# Fitting a nanobody to a bacterial GIY-YIG nuclease family protein

The site on this bacterial GIY-YIG nuclease family protein mixes greasy and polar chemistry. Exposed leucines and a hydrophobic helix face lie beside charged side chains and backbone groups. A binder has to cover the nonpolar surface without stranding polar atoms that would otherwise hydrogen bond to water.

Target sequence: MGDLAERTVRLAGNSGNRYEFALYPLEHRFVHTRDAVYVVGRLNQREAGEADFEPLFVSQTGLLAERINEHRRNGCFNADEATHVGVYTVLSEPLRIAIVNDLIKRHAPRCPGLERCGACRFA

Starting nanobody: QVQLQESGGGLVQPGGSLRLSCAASGRTISNYLASWFRQAPGKEREFVAVAFSGGRSLFYADSVQGRFTVSRDDAKNTVYLQMNSLKPEDTAVYYCAIEVVTPSGNNELYWGQGTQVTVSA

All structures and binding changes described here were computed, and none was observed in an experiment. Numbering runs sequentially along each chain rather than by an antibody scheme. Every substitution was made in the binder, and each variant was built on and compared with the incumbent, the best design up to then.

At the start, the binder's Phe37, Phe47, Val50 and Phe59 covered the target helix running from Pro94, and its Asp62 formed a salt bridge with target Lys105. In CDR2, Phe52 lay against target Asn17 and Tyr19, and Ser57 hydrogen bonded to that asparagine. In CDR3, Glu99, Asn107 and Leu109 surrounded target Leu91.

## CDR2 and the flanks of CDR3

Glycine 55 to proline scored above the starting design and became the incumbent. Neither residue made steady contact with the target, so contacts do not explain the gain. Proline restricts the backbone and may have steadied CDR2.

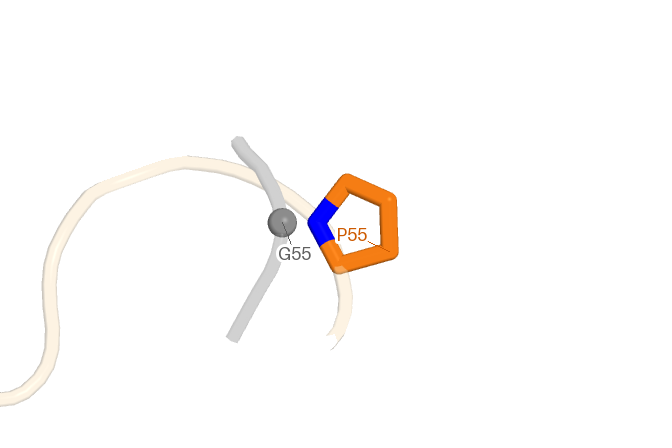
Glycine 55 to proline, with no target residue near enough to draw; close-ups show the old side chain in gray, the new in orange and target residues in blue. These views use one predicted model apiece and draw its polar contacts as dashes; the discussion ignores those that don't recur across predictions.

Serine 57 to phenylalanine, leucine 58 to isoleucine and leucine 109 to arginine together scored far below the incumbent. The complex could no longer be modelled with confidence. Ser57 and the backbone of Leu58 had met target Asn17, while Leu109 had rested on target Leu91. Bulk beside the asparagine or charge beside the leucine could have been responsible.

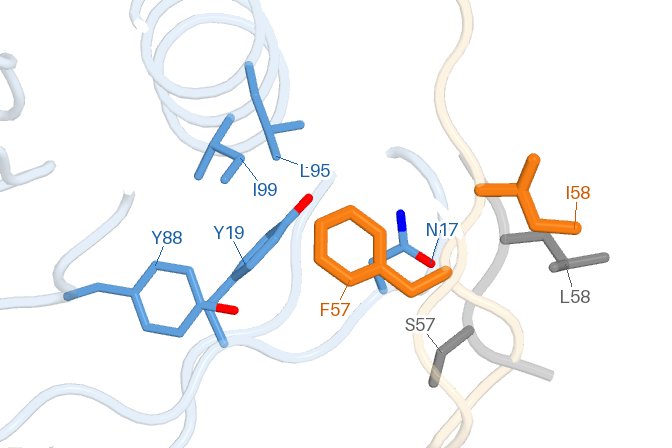
Serine 57 to phenylalanine and leucine 58 to isoleucine, with target Asn17, Tyr19 and Leu95.

A variant with glutamate 99 to isoleucine, glutamate 108 to tyrosine and leucine 109 to lysine also fell far below, with no reliable placement. Glu108 had only grazed target Leu91, but Glu99 had packed against target Val90 and Leu91 and hydrogen bonded to the latter's backbone. An isoleucine side chain cannot make that bond, and lysine again brought charge to a nonpolar contact.

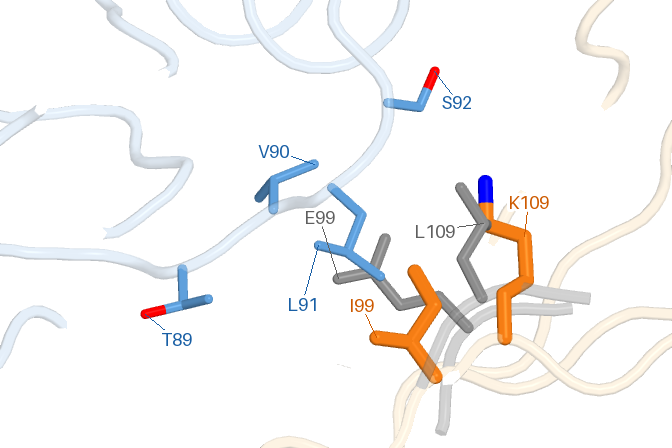
Glutamate 99 to isoleucine and leucine 109 to lysine, beside target Val90, Leu91 and Ser92.

## The helix face and the CDR3 loop

Glutamine was next tried alone: phenylalanine 59 to glutamine scored below the incumbent. The ring had touched target Ser15, Ala98 and Asp102. Glutamine kept the last two and added a hydrogen bond to the Ala98 backbone, while binder Leu58 lost its bond to target Asn17. The new bond apparently did not repay the loss of hydrophobic cover.

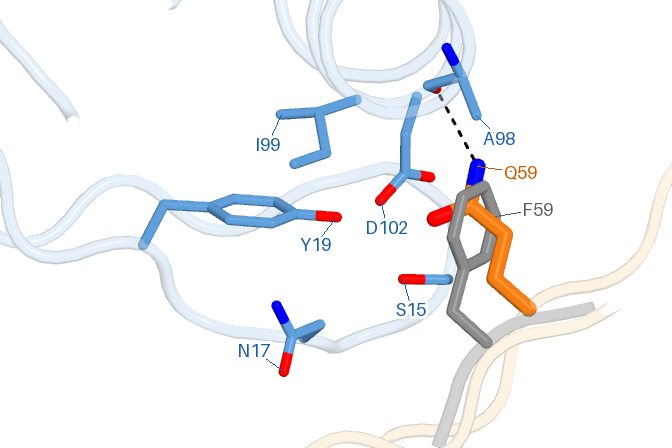
Phenylalanine 59 to glutamine, near target Ser15, Ala98 and Asp102.

Pairing serine 104 to aspartate with asparagine 106 to valine put the score far below the incumbent's. The binding geometry became uncertain. Ser104 had merely brushed target Arg34 and Asn106 had no steady partner, so contacts explain little. A change in loop shape is one possibility.

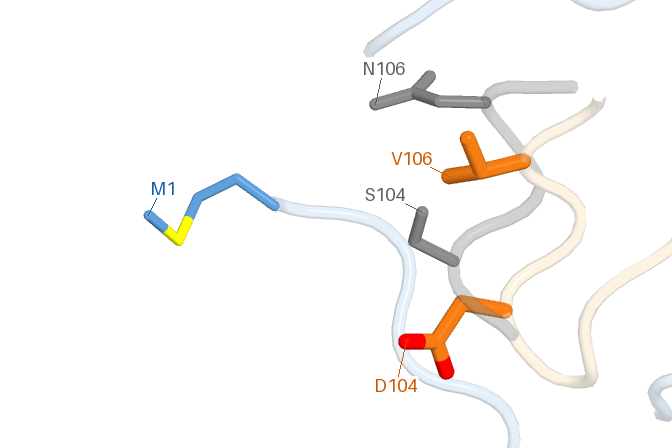
Serine 104 to aspartate and asparagine 106 to valine, with target Met1.

Valine 50 to isoleucine, phenylalanine 59 to lysine and glutamate 99 to glutamine scored far below as a set. No trustworthy complex emerged. Three contacts had been altered at once: Val50 on target Leu95, Phe59 on the helix and Glu99 at target Leu91. Lysine might seem a partner for target Asp102, but it also put a charge near nonpolar surface.

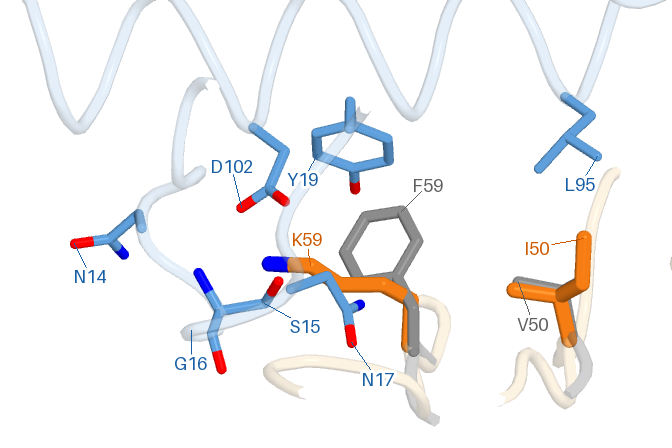
Phenylalanine 59 to lysine and valine 50 to isoleucine, overlaid on the incumbent's pose near target Asn17, Leu95 and Asp102.

The combination of phenylalanine 59 to leucine, glutamate 99 to arginine and asparagine 106 to glutamate likewise landed far below. Its position on the target was unresolved. Leucine kept position 59 hydrophobic, and Asn106 had no stable contact to lose. Arginine was the likelier culprit, since it reversed the charge of a residue bonded to the target backbone.

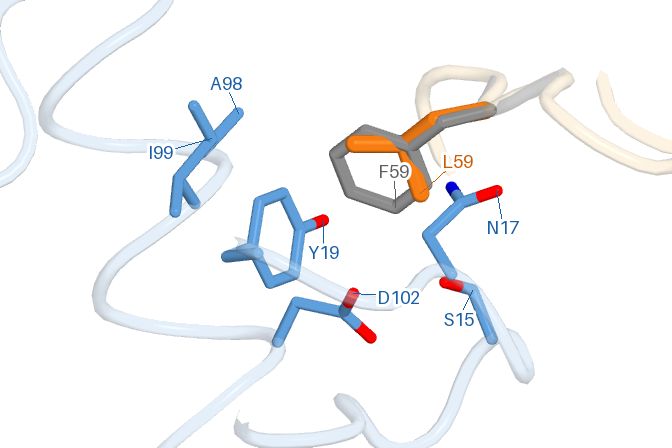
Phenylalanine 59 to leucine, superimposed on the incumbent's pose beside target Ala98, Ile99 and Asp102.

With phenylalanine 59 to arginine and glycine 105 to leucine, the score was far below the incumbent's. The docking was again unreliable. Arginine replaced the ring on the helix with a charged group, and leucine added bulk where glycine had skimmed target Thr89. Either could have disrupted the fit.

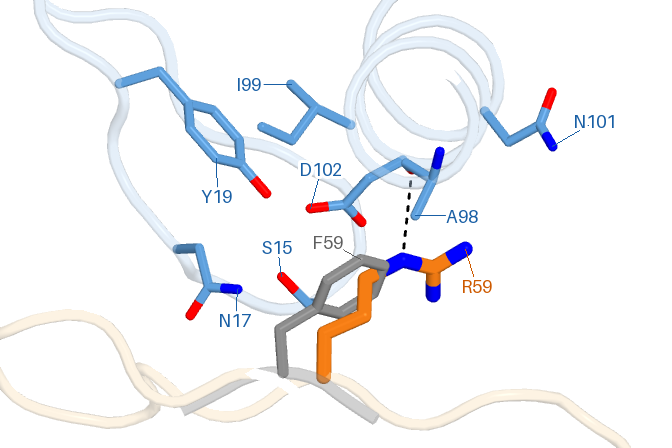
Phenylalanine 59 to arginine, with target Ala98, Asn101 and Asp102.

Valine 50 to tryptophan plus glutamate 99 to tryptophan scored far below too. No arrangement was predicted confidently. The original side chains already reached target Leu95 and Leu91, respectively, so two large rings may have had no room.

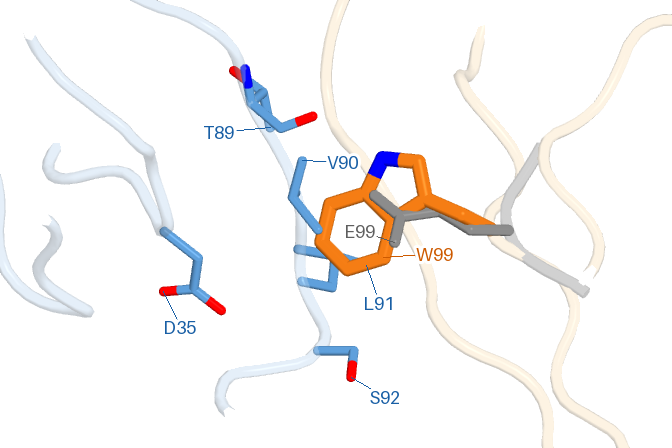
Glutamate 99 to tryptophan, placed on the incumbent's pose by target Val90, Leu91 and Ser92.

Phenylalanine 59 to leucine with serine 104 to threonine scored above the incumbent and replaced it. Leu59 gave up target Ser15, kept Ala98 and Asp102, and reached Ile99, suggesting a closer hydrophobic match to the helix. Binder Ser57 gained a hydrogen bond to target Asn17, while Thr104, like the serine, only brushed target Arg34. Leu59 had also been in a variant that fared badly, a reminder that one substitution can be masked by its companions.

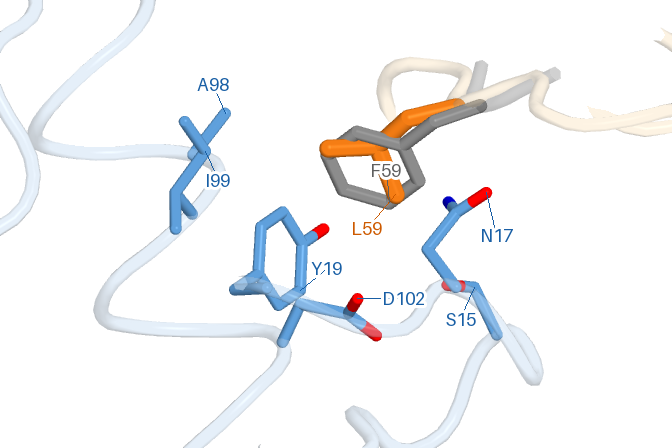
Phenylalanine 59 to leucine, among target Ser15, Ala98, Ile99 and Asp102.

## The rim of the interface

Leucine 58 to serine, glycine 105 to asparagine and asparagine 107 to valine came in below the new incumbent. Position 58 lost its backbone bond to target Asn17, and position 105 its slight touch on target Thr89. Val107 packed against target Thr89 and Leu91 but could not keep the asparagine's bond to the Thr89 backbone. Binder Phe52 and Leu109 also slipped off target Ile99 and Ser92, respectively, so the cost may have been spread widely.

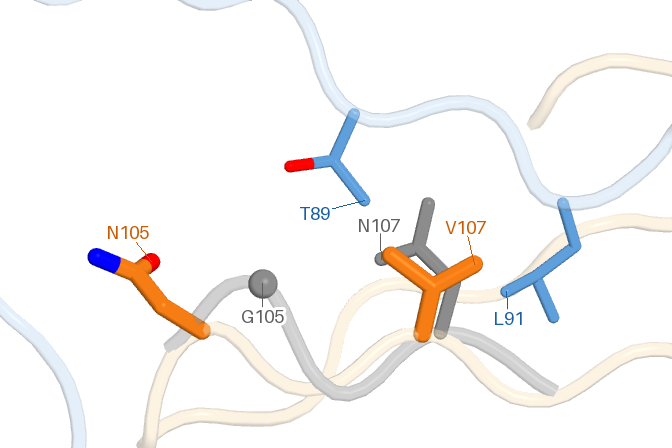
Asparagine 107 to valine and glycine 105 to asparagine, next to target Thr89 and Leu91.

Proline 103 to isoleucine scored about level with the incumbent and was not kept. Neither residue engaged the target steadily. Binder Asn107 gained packing on target Thr89, while the Leu58 backbone bond and the contact of Leu109 with target Ser92 disappeared, with little net effect.

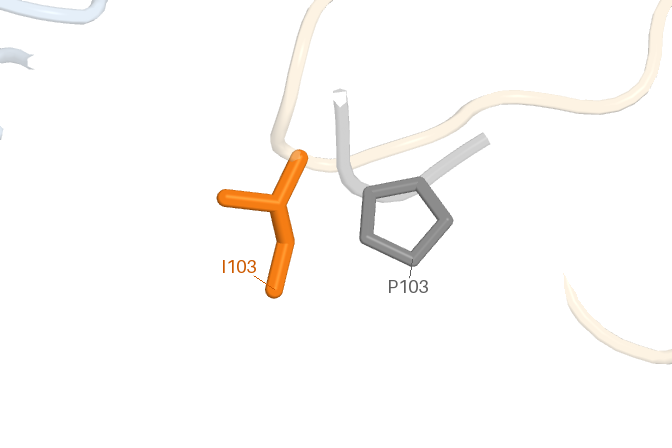
Proline 103 to isoleucine, with no target residue within drawing range.

Leucine 33 to phenylalanine, arginine 56 to glycine and proline 103 to isoleucine together scored above the incumbent, and all three were carried forward. In CDR1, Leu33 had scarcely reached target Leu95, whereas Phe33 packed against target Tyr88. Gly56 dropped a faint contact with target Asn17, and Ile103 again had no partner. The aromatic pairing is a plausible source of the gain, although it was not separated from the other changes.

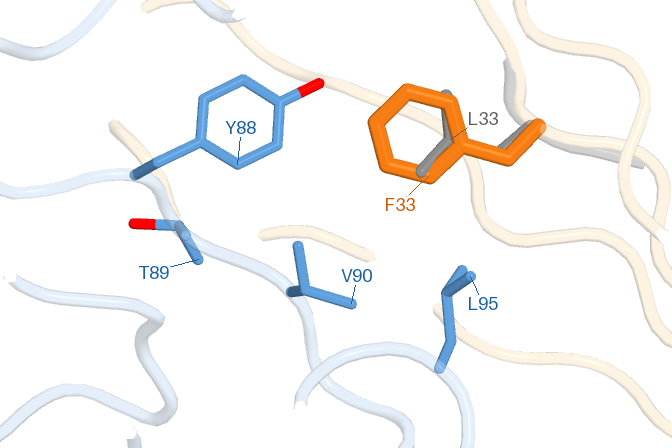
Leucine 33 to phenylalanine, with target Tyr88, Val90 and Leu95.

Leucine 58 to threonine with leucine 109 to isoleucine left the score essentially unchanged, and the incumbent stayed. Binder positions 57 and 58 lost their hydrogen bonds to target Asn17, and Phe52 left target Ile99. Ile109 held target Leu91 but released Ser92, while binder Phe37 picked up target Ser92 and Leu95. The new packing may have offset the losses.

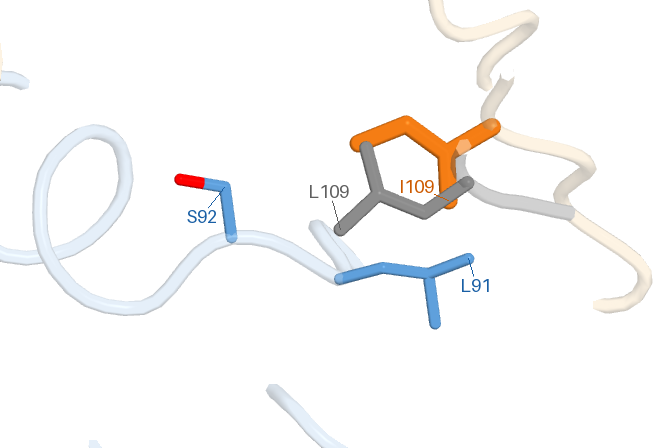
Leucine 109 to isoleucine, beside target Leu91 and Ser92.

Serine 53 to proline scored on a par with the incumbent and was set aside. The position had no lasting target contact before or after. Binder Phe33 reached target Val90, and binder Phe37 and Glu99 engaged target Ser92, yet these additions brought no clear predicted benefit.

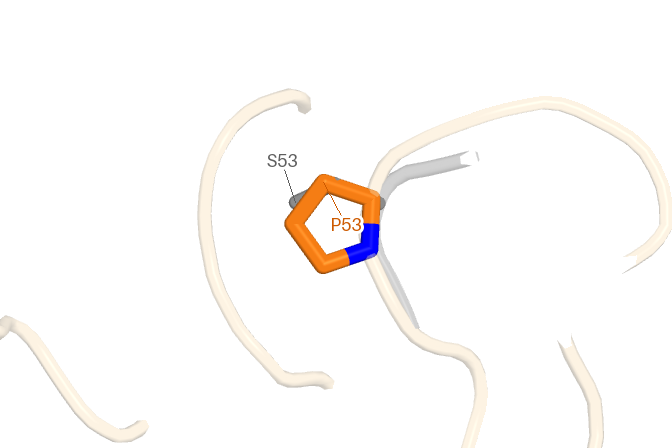
Serine 53 to proline, with no target residue close enough to show.

## CDR2 between strand and helix

Phenylalanine 52 to tyrosine, serine 57 to arginine and leucine 59 to isoleucine scored below the incumbent. Phe52 had spanned target Asn17, Tyr19 and Ile99, but tyrosine only grazed Asn17. Arg57 hydrogen bonded to the backbone of target Asn14 and Ser15 instead of to Asn17, and Ile59 lost target Ala98 and Ile99. Although binder Phe33 gained contacts, CDR2 seemed to have drifted from the hydrophobic surface.

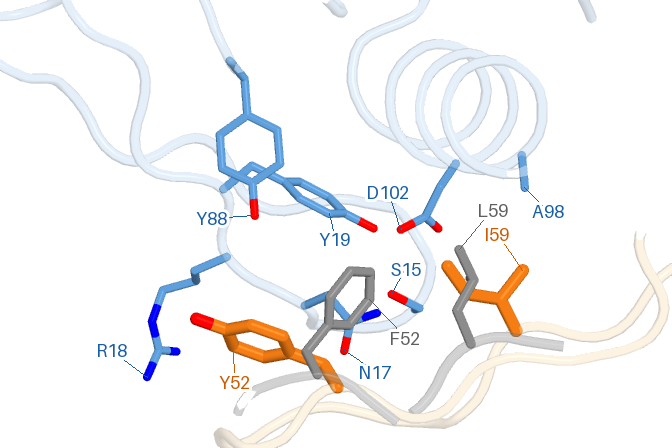
Leucine 59 to isoleucine and phenylalanine 52 to tyrosine, near target Ser15, Asn17, Tyr19 and Asp102.

Phenylalanine 33 to isoleucine, phenylalanine 52 to glycine and leucine 58 to threonine dropped the score far below the incumbent's. Ile33 lost target Tyr88, Gly52 held nothing, and both hydrogen bonds to target Asn17 vanished. Binder Phe47 also left target Pro94. Because Thr58 had been tolerated in another variant, removing the two rings probably did most of the damage.

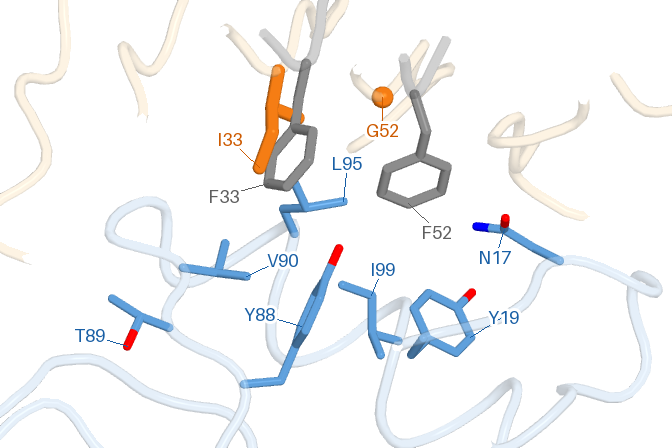
Phenylalanine 52 to glycine and phenylalanine 33 to isoleucine, with target Asn17, Tyr19, Tyr88 and Ile99.

Leucine 59 to phenylalanine, on its own, scored below the incumbent. The restored ring regained target Ser15 and lost target Ile99, and small gains by binder Phe33 and Asn107 did not compensate. This reversal isolated position 59 and showed that, in this background, the predictions preferred leucine.

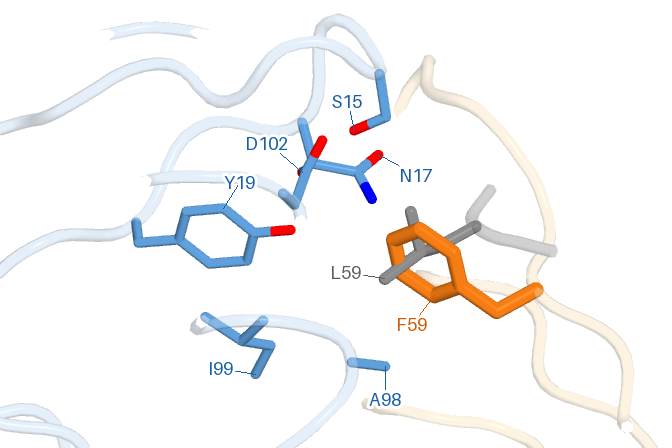
Leucine 59 to phenylalanine, against target Ser15, Ala98, Ile99 and Asp102.

## The whole complex

The best design carried Phe33, Pro55, Gly56, Leu59, Ile103 and Thr104. It scored far above the start, and its interface was predicted with confidence.

Final nanobody: QVQLQESGGGLVQPGGSLRLSCAASGRTISNYFASWFRQAPGKEREFVAVAFSGPGSLLYADSVQGRFTVSRDDAKNTVYLQMNSLKPEDTAVYYCAIEVVTITGNNELYWGQGTQVTVSA

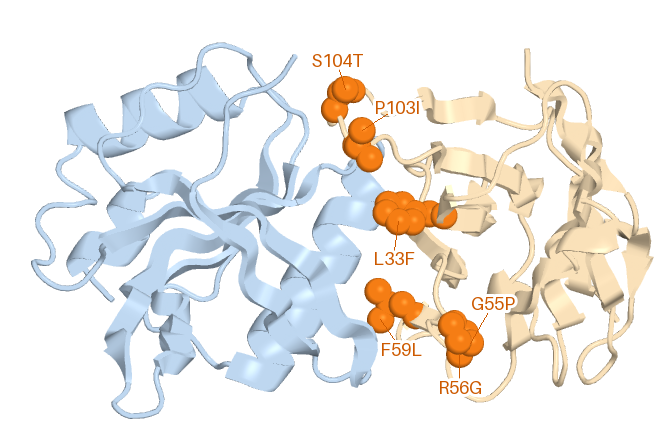
The final complex, with the target in pale blue, the binder in pale orange and side chains that differ from the start as orange spheres.

## What this target wants from a binder

On the target helix, the predictions favor hydrophobic cover that fits. Binder Phe37, Phe47 and Val50 covered the patch formed by target Pro94, Leu95 and Ala98, and leucine at binder position 59 reached target Ile99. Leucine outscored phenylalanine there, which in turn outscored glutamine. Binder Asp62 paired with target Lys105, though it was never varied.

Near the target's strands, the favored design had phenylalanine at binder positions 33 and 52, facing target Tyr88 and Tyr19, respectively, and a small polar Ser57 by target Asn17. Around target Leu91, it kept Glu99 with its bond to the target backbone, Asn107, and an aliphatic residue at 109. Away from direct contact, proline was favored at binder position 55.

The predictions argue against replacing binder Glu99, putting positive charge at 59 or 109, enlarging Val50 or removing the aromatic rings. Those warnings rest on combined substitutions, so the share of each remains uncertain. Extra hydrogen bonds or contacts did not by themselves improve predicted binding.